Designing a nanobody against GrpB

The site on the GrpB protein from Bacteriovoracales posed a mixed chemical problem. Its helices, strands and connecting loop placed acidic side chains beside hydrophobic ones, so a binder had to cover nonpolar surface without burying charges or backbone groups unpartnered. Every structure and binding effect described here was computed, and none was measured.

Target sequence: MIEFVDYDPIWTKIFEKEMQSLMKLLKSNLIQCHHIGSTAIPSIKAVPCMDILCIVHTLDGISIFQNEFKKAGFSIQDSNDEKRINFYRHGASSSNILTKVTILEGTNEMALDMIDFKEYLNAEPEVAKEYERMKLAHKGPIEIYEQSKKLFIQTVLKTINS

Starting nanobody, the first parent: QVQLQESGGGLVQAGGSLRLSCTTSGLDLRRYIISWFRQAPGEEREFVGAIVWNEFKIDYADSVKGRFTISRDNAKNTFYLQMNSLKTEDTAVYYCAARDRGGSRDPYDIDYWGQGTQVTVSS

Predicted starting complex, target first:
């Protein structure tokens, strides 16, 4: 069951704290750090997951990254995509907020897609509410939910990119 | 080959209006933020405003807010600076500039500059 909660201003504080940690882990390789996902969209309900995008100069030397992230409590999410690295850290205790970090090089257009989707929804409240309604209305398997989100995002990005 | 070409500069009386154009070529416009800068004689280049390619985020320097407007044409290759209620202190060479969205967030960290167009506001 997917649980949605009202926007909580504390999420901005959690993001800022996580950003400081990521700056220490990535050092001069970090170019930009963005709060993304529905917890970055104050006008709608969200699954309480801290989604963070890090734009870096290079993914080279990935094994050193992975070790430092592991020491900071992150696990790597297995992927066949050499153009991105995903880390996650599950919240302890009852807060239980999941932090997911996507790391991309500055040339990767997926980074622009993630930023554009979040910024567009913040600039267009009616679209944000439609995204919320689609997510809240979901019934059935999680795979269908994820596919519905993917299709919505793709449609919005087509509008943005036209 | 990236090119930014400004046009539309000229002489105008204080209180008047002028519209500058920046025609772009060789840029992936989704990837670049287009900005306007100006440079008065003996001064450093000063940020005027910036537009993200899809127009939903437009920033202006405080000195021009409410008087200047940045826009883009339907073909998305030309950007405009509409300057209203001009003052003599707006006299400067105006530059179009492009900055990579995936790079530094410093608005002065510019990848490409245009050649500039002179705007002269007479009293």
């Amino acid at each position: 069951m997917i649980e949605f909660v009202d926007y909580d201003p504390i999420w901005t504080k959690i993001f800022e704290k996580e950003m400081q940690s990521l700056m220490k882990l990535l050092k001069s390789n970090l170019i930009q750090c963005h709060h993304i996902g529905s917890t970055a969209i104050p006008s709608i309900k969200a699954v309480p997951c801290m989604d963070i995008l890090c734009i870096v100069h290079t993914l080279d030397g990935i094994s050193i990254f992975q070790n430092e992230f592991k020491k900071a409590g992150f696990s790597i999410q297995d992927s066949n995509d050499e153009k991105r690295i995903n880390f996650y850290r599950h919240g302890a205790s009852s807060s239980n907020i999941l932090t997911k970090v996507t790391i991309l090089e500055g040339t990767n257009e997926m980074a622009l897609d993630m930023i554009d989707f979040k910024e567009y929804l913040n600039a267009e409240p009616e679209v944000a509410k439609e995204y919320e309604r689609m997510k809240l209305a979901h019934k059935g398997p999680i795979e269908i939910y994820e596919q519905s989100k993917k299709l919505f995002i793709q449609t919005v990005l087509k509008t943005i990119n036209s | 080959q990236v090119q930014l070409q400004e046009s539309g500069g000229g002489l105008v009386q204080a209180g008047g209006s002028l519209r500058l154009s920046c025609t772009t070529s060789g840029l992936d416009l989704r990837r670049y933020i287009i900005s306007w800068f100006r440079q008065a004689p003996g001064e450093e280049r000063e940020f005027v405003g910036a537009i993200v390619w899809n127009e939903f985020k437009i920033d202006y320097a405080d000195s021009v807010k409410g008087r200047f407007t940045i826009s883009r044409d339907n073909a998305k290759n030309t950007f405009y600076l509409q300057m209203n209620s001009l003052k003599t202190e707006d006299t400067a060479v105006y530059y179009c500039a492009a900055r990579d969205r995936g790079g530094s967030r410093d608005p002065y960290d510019i990848d490409y500059w245009g050649q500039g167009t002179q705007v002269t506001v007479s009293s």

Numbering is sequential along each chain, with no antibody scheme applied. Initially, the nanobody's CDR1 reached the target's Asp113 and Asp116 through Arg30, CDR2 laid Trp53 against target Ile160 and Asn161, and the CDR3 backbone hydrogen-bonded to target Gln32.

The first variant, p.Phe56Thr with p.Gly102Ser, left predicted affinity about unchanged. In CDR2, position 56 traded packing on target Glu119 for Tyr120. In CDR3, where glycine had only grazed the surface, Ser102 rested against target Ile55 and hydrogen-bonded to the Gly106 backbone. Binder Arg30 lost its hydrogen bond to target Asn161, so gains and losses may have cancelled. The parent was kept.

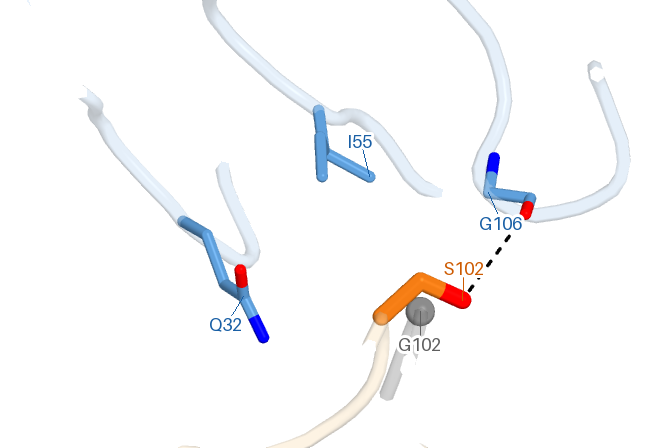
The p.Gly102Ser mutation, with the old residue in gray, the new in orange, and target Gln32, Ile55 and Gly106 in blue. Dashes in these pictures mark polar contacts in a single prediction; the description keeps to bonds found in a majority of the models.

With p.Asn54Leu, p.Gly102Tyr and p.Gly103Arg, computed binding went down sharply. Binder Asn54 had only brushed target Ile160, whereas the Gly103 backbone had bonded to target Gln32. No reliable pose emerged, but two bulky replacements for adjacent glycines plausibly crowded CDR3.

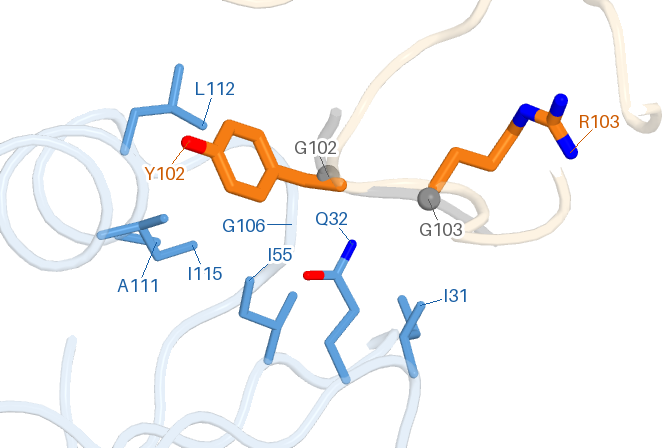
The p.Gly102Tyr and p.Gly103Arg mutations overlaid on the parent's pose, near target Gln32, Ile55 and Leu112.

The pair p.Arg101Gly and p.Gly103Phe also ranked far lower. Binder Arg101 had packed against target Leu112, formed a salt bridge with Asp116 and bonded through its backbone to Gln32. Glycine could supply neither side-chain contact, though the variant's placement was uncertain and the phenylalanine may have shared the blame.

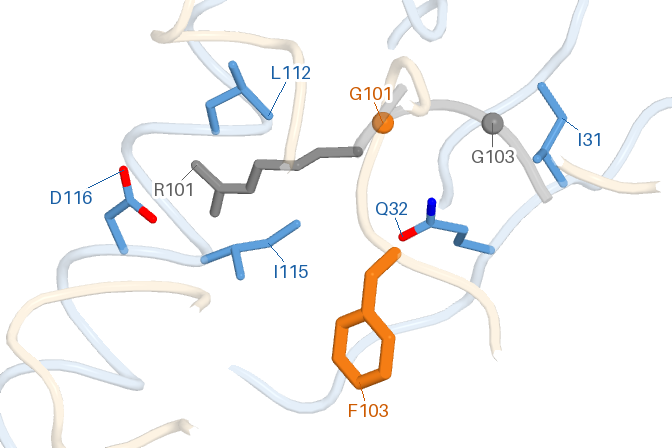
The p.Arg101Gly and p.Gly103Phe mutations overlaid on the parent's pose, with target Gln32, Leu112 and Asp116.

Combining p.Arg30Lys, p.Phe56Leu and p.Arg101Pro was expected to hurt greatly. Binder Arg30 had engaged target Asp113, Asp116 and Asn161 at once, which a broad guanidinium group does more readily than lysine's single amine. Proline at 101 removed another partner for target Asp116 and constrained the backbone. Without a dependable pose, these causes remained conjecture.

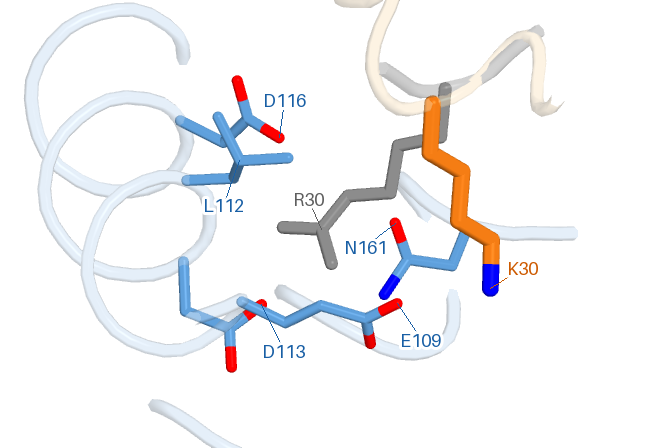
The p.Arg30Lys mutation overlaid on the parent's pose, beside target Asp113, Asp116 and Asn161.

Predicted affinity was higher with p.Phe56Leu and p.Gly102Leu, and this variant became the parent. Binder position 56 moved from target Glu119 to Tyr120, while Leu102 packed against target Ala111 and Leu112. An aliphatic side chain probably suited the nonpolar space that glycine had left open, although neither leucine was tested alone.

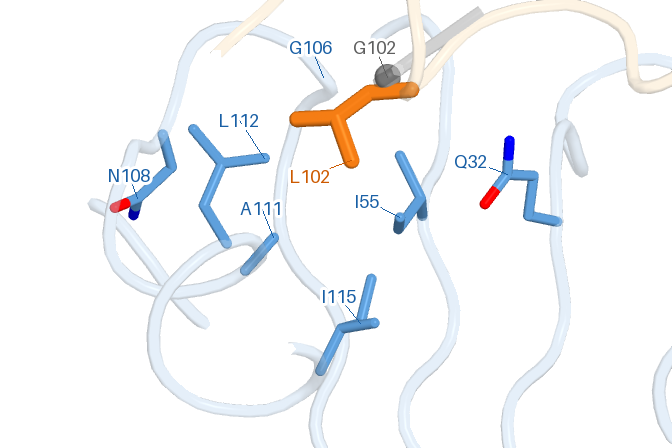
The p.Gly102Leu mutation among target Ile55, Gly106, Ala111 and Leu112.

On this parent, p.Arg31Tyr, p.Lys57Arg and p.Arg105Pro ranked far lower. Binder Arg31 had hydrogen-bonded to the target's Gly106 backbone, and Arg105 to target Cys33 and His34. The nanobody now docked differently, with Tyr31 on target Ile10 and Lys17, Arg57 on target Asn96, and Pro105 on target Gly73. Losing those polar anchors may have released the original pose.

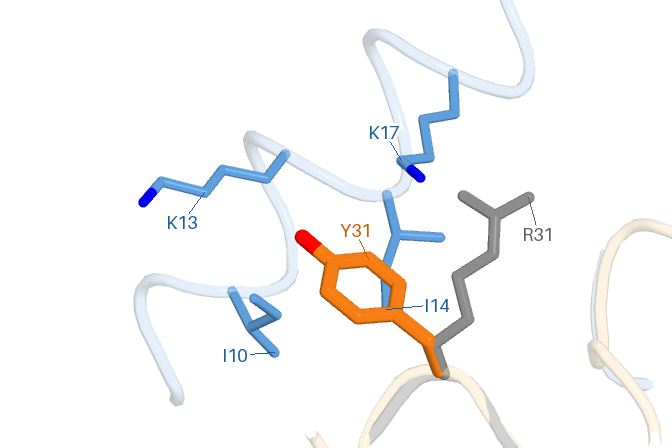
The p.Arg31Tyr mutation near target Ile10 and Lys17, with the parent overlaid on the new pose.

Introducing p.Arg101Leu, p.Leu102His and p.Arg105His sent computed binding far down, and the complex could not be modelled with confidence. Leucine could imitate the hydrocarbon stem of binder Arg101 but not its salt bridge to target Asp116. The histidines replaced nonpolar packing at 102 and a long hydrogen-bond donor at 105, so any of the three could have contributed.

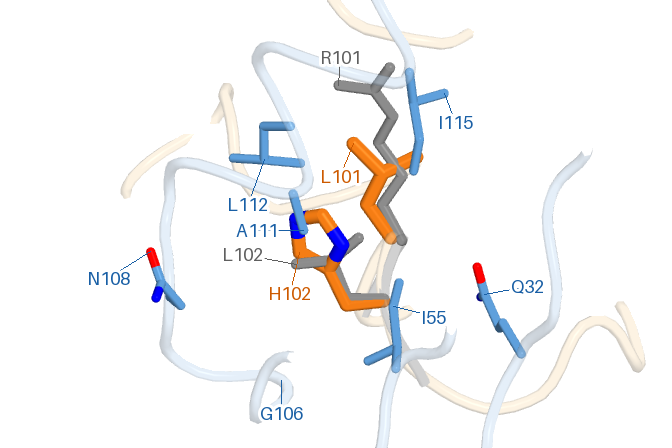
The p.Leu102His and p.Arg101Leu mutations overlaid on the parent's pose, facing target Ile55, Ala111 and Leu112.

The variant with p.Arg30Trp, p.Leu102His and p.Gly103Asn had much lower predicted affinity and no trustworthy pose. Tryptophan could not replace the salt bridges from binder Arg30 to the two target aspartates. In CDR3, polar histidine may have suited target Ala111 and Leu112 poorly, and asparagine may have disturbed the backbone bond to target Gln32.

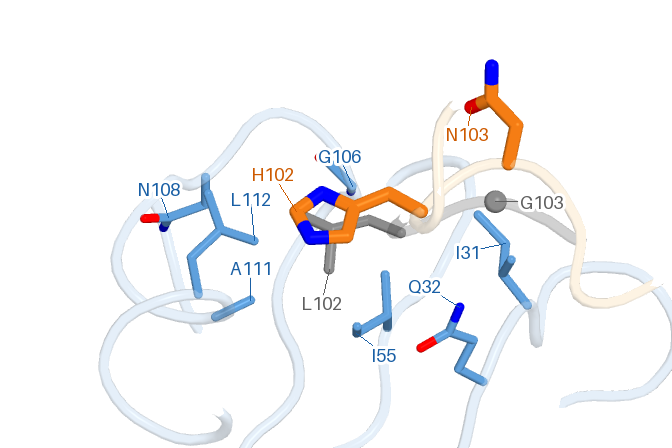
The p.Leu102His and p.Gly103Asn mutations overlaid on the parent's pose, near target Gln32, Ala111 and Leu112.

Together, p.Arg31Tyr, p.Leu56Phe and p.Ser104Gly were expected to hurt substantially. Binder position 31 exchanged its hydrogen bond to target Gly106 for packing on Leu112, Phe56 met target Tyr120 and Ile160, and position 104 stayed marginal. Binder Arg30 gained a salt bridge to target Glu109, and Asp28 no longer sat close to that like charge. However, Leu102 lost its packing on target Ala111 and Arg105 its packing on target Gln32, suggesting that CDR3 sat less snugly.

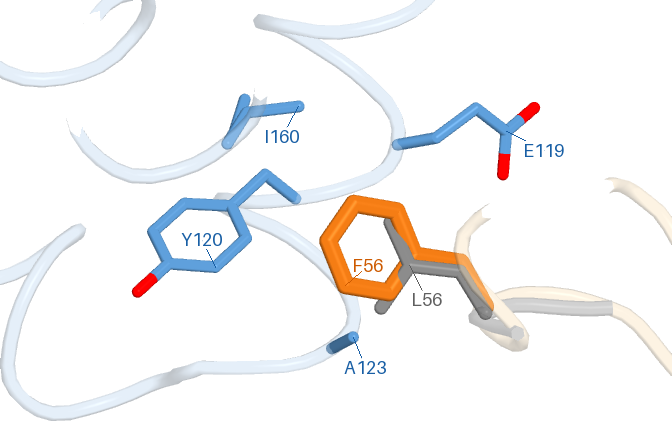
The p.Leu56Phe mutation beside target Glu119, Tyr120, Ala123 and Ile160.

With p.Lys57Arg, p.Asp100Arg and p.Arg105Pro, computed binding went up, and all three were carried forward. Their own contacts explained little: position 57 still had no stable partner, Arg100 just reached target Gly106, and Pro105 gave up the bonds to target Cys33 and His34 to skim Ile31. Elsewhere, binder Arg31 switched from the target's Gly106 backbone to that of Thr107 and gained a salt bridge with Glu109, while Leu56 added packing on target Glu119. Proline may have reshaped CDR3, and replacing aspartate with arginine may have suited the acidic site.

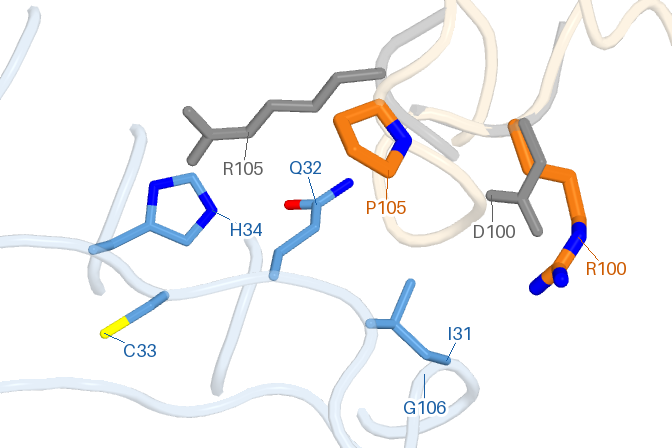
The p.Arg105Pro and p.Asp100Arg mutations with target Ile31, Gln32, Cys33, His34 and Gly106.

Against the new parent, p.Val52Ser, p.Arg101Ala and p.Ile110Val ranked lower. Binder positions 52 and 110 made no lasting contact before or after. Ala101 kept the backbone bond to target Gln32 but lost Leu112 and Asp116, and binder Trp53 slipped off target Ile160. Shortening the arginine was the likeliest cause.

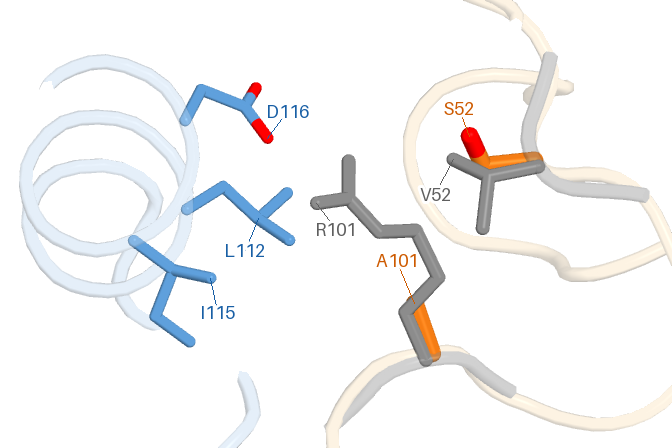
The p.Arg101Ala and p.Val52Ser mutations, with target Leu112, Ile115 and Asp116.

Predicted affinity was far lower for p.Arg31Tyr, p.Ile58Thr and p.Arg101Ala, which yielded no credible pose. Binder Ile58 had lacked a steady partner, but the two arginines had paired with target Glu109 and Asp116. Removing both salt bridges probably loosened CDR1 and CDR3 together.

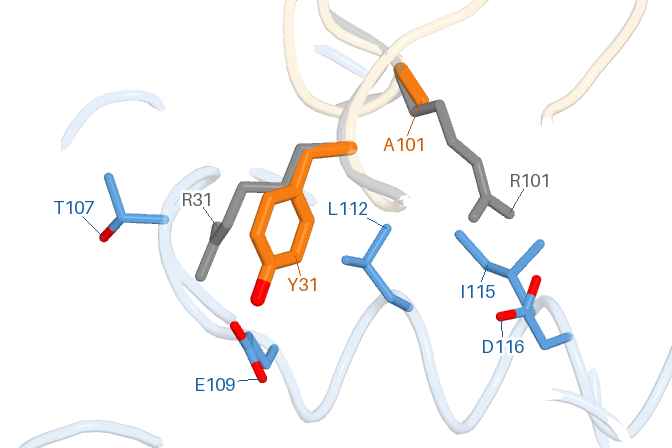
The p.Arg31Tyr and p.Arg101Ala mutations overlaid on the parent's pose, near target Thr107, Glu109 and Asp116.

The combination of p.Glu55Gly, p.Arg101Ala and p.Ile110Val was expected to hurt. Binder positions 55 and 110 had no consistent contacts, and Ala101 again retained only its backbone bond. The losses spread, as binder Arg30, Trp53 and Leu56 gave up contacts with target Asn161, Ile160 and Glu119, respectively. This suggested that Arg101 helped seat the other loops.

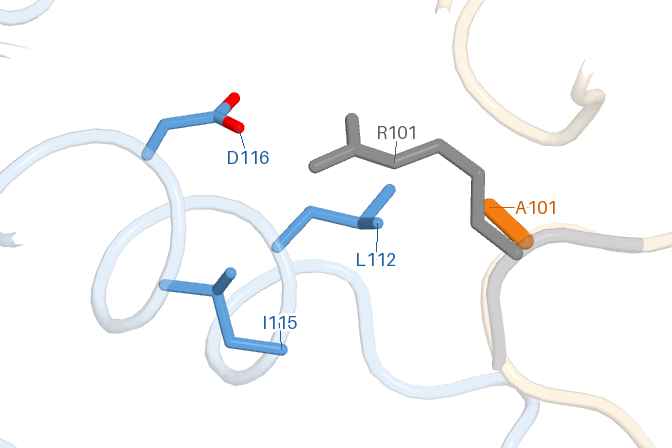
The p.Arg101Ala mutation opposite target Leu112, Ile115 and Asp116.

With p.Arg31Tyr, p.Glu55Gly and p.Arg101Ala, computed binding went down steeply, and the binding mode was unresolved. This differed from the preceding variant only in carrying Tyr31 and retaining Ile110. The larger penalty therefore pointed to binder Arg31 and its bonds to target Thr107 and Glu109.

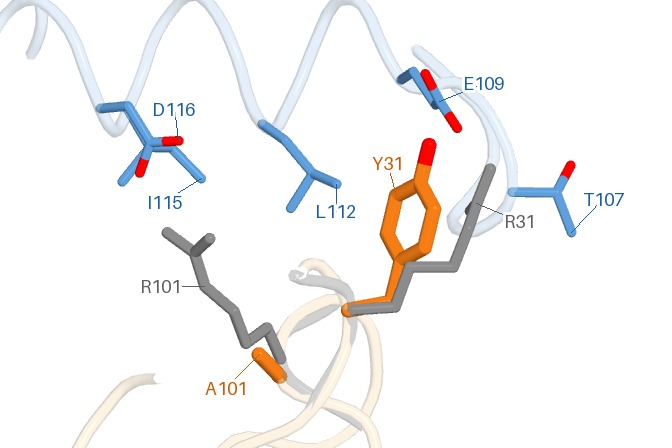
The p.Arg31Tyr and p.Arg101Ala mutations overlaid on the parent's pose, with target Glu109, Leu112 and Asp116.

The variant carrying p.Arg30Lys, p.Asn54Phe and p.Leu102Trp ranked far lower. The parent's Leu102 fitted among target Ile55, Gly106, Ala111 and Leu112, where tryptophan may have been too large. Lysine may also have weakened the bridges to the target aspartates, while Phe54 added bulk at a glancing contact. No reliable pose was available to distinguish these effects.

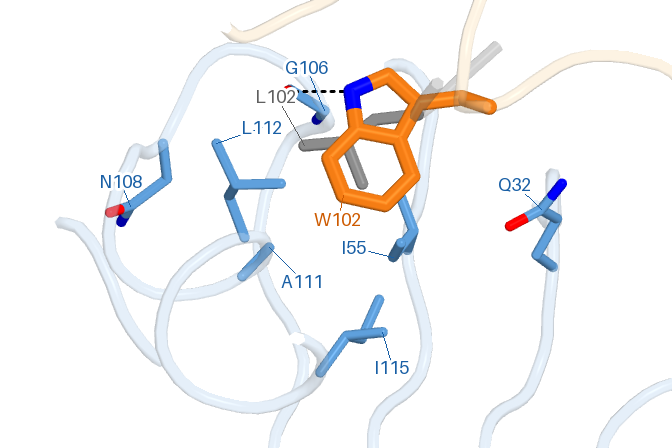
The p.Leu102Trp mutation among target Ile55, Gly106, Ala111 and Leu112.

The best design overall carried p.Phe56Leu, p.Lys57Arg, p.Asp100Arg, p.Gly102Leu and p.Arg105Pro. It ranked far higher than the starting nanobody, and its interface was predicted with moderate confidence.

Final sequence: QVQLQESGGGLVQAGGSLRLSCTTSGLDLRRYIISWFRQAPGEEREFVGAIVWNELRIDYADSVKGRFTISRDNAKNTFYLQMNSLKTEDTAVYYCAARRRLGSPDPYDIDYWGQGTQVTVSS

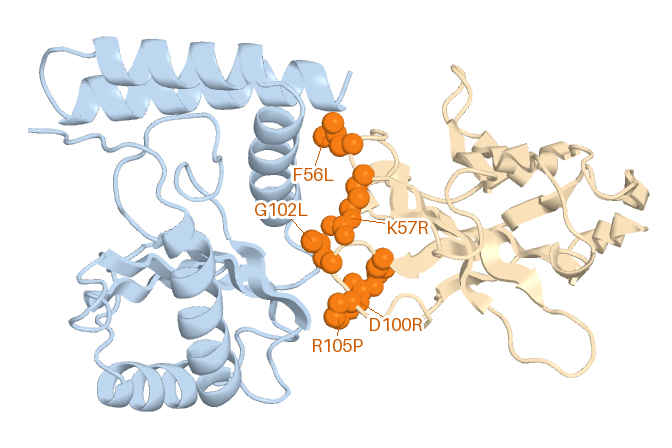
The final complex, with the target in pale blue, the nanobody in pale orange and the side chains that differ from the start as orange spheres.

The predictions favored arginines facing the target's acids: binder Arg30 toward Asp113 and Asp116, Arg31 toward Glu109, and Arg101 toward Asp116. Hydrophobic packing completed the interface, with binder Trp53 on target Ile160 and Asn161, Leu56 on target Glu119 and Tyr120, and Leu102 between target Ile55, Ala111 and Leu112. The backbones of binder Arg101 and Gly103 held target Gln32. The nanobody's Arg57, Arg100 and Pro105 were favored as a group, apparently through indirect effects.

The predictions disfavored variants that replaced the binder's arginines at 30, 31 or 101, added a side chain at 103, or put an aromatic ring at 102. Because mutations always came in combination, these were patterns more than isolated effects, but they pointed to keeping the salt bridges and filling the nonpolar space with a side chain about the size of leucine.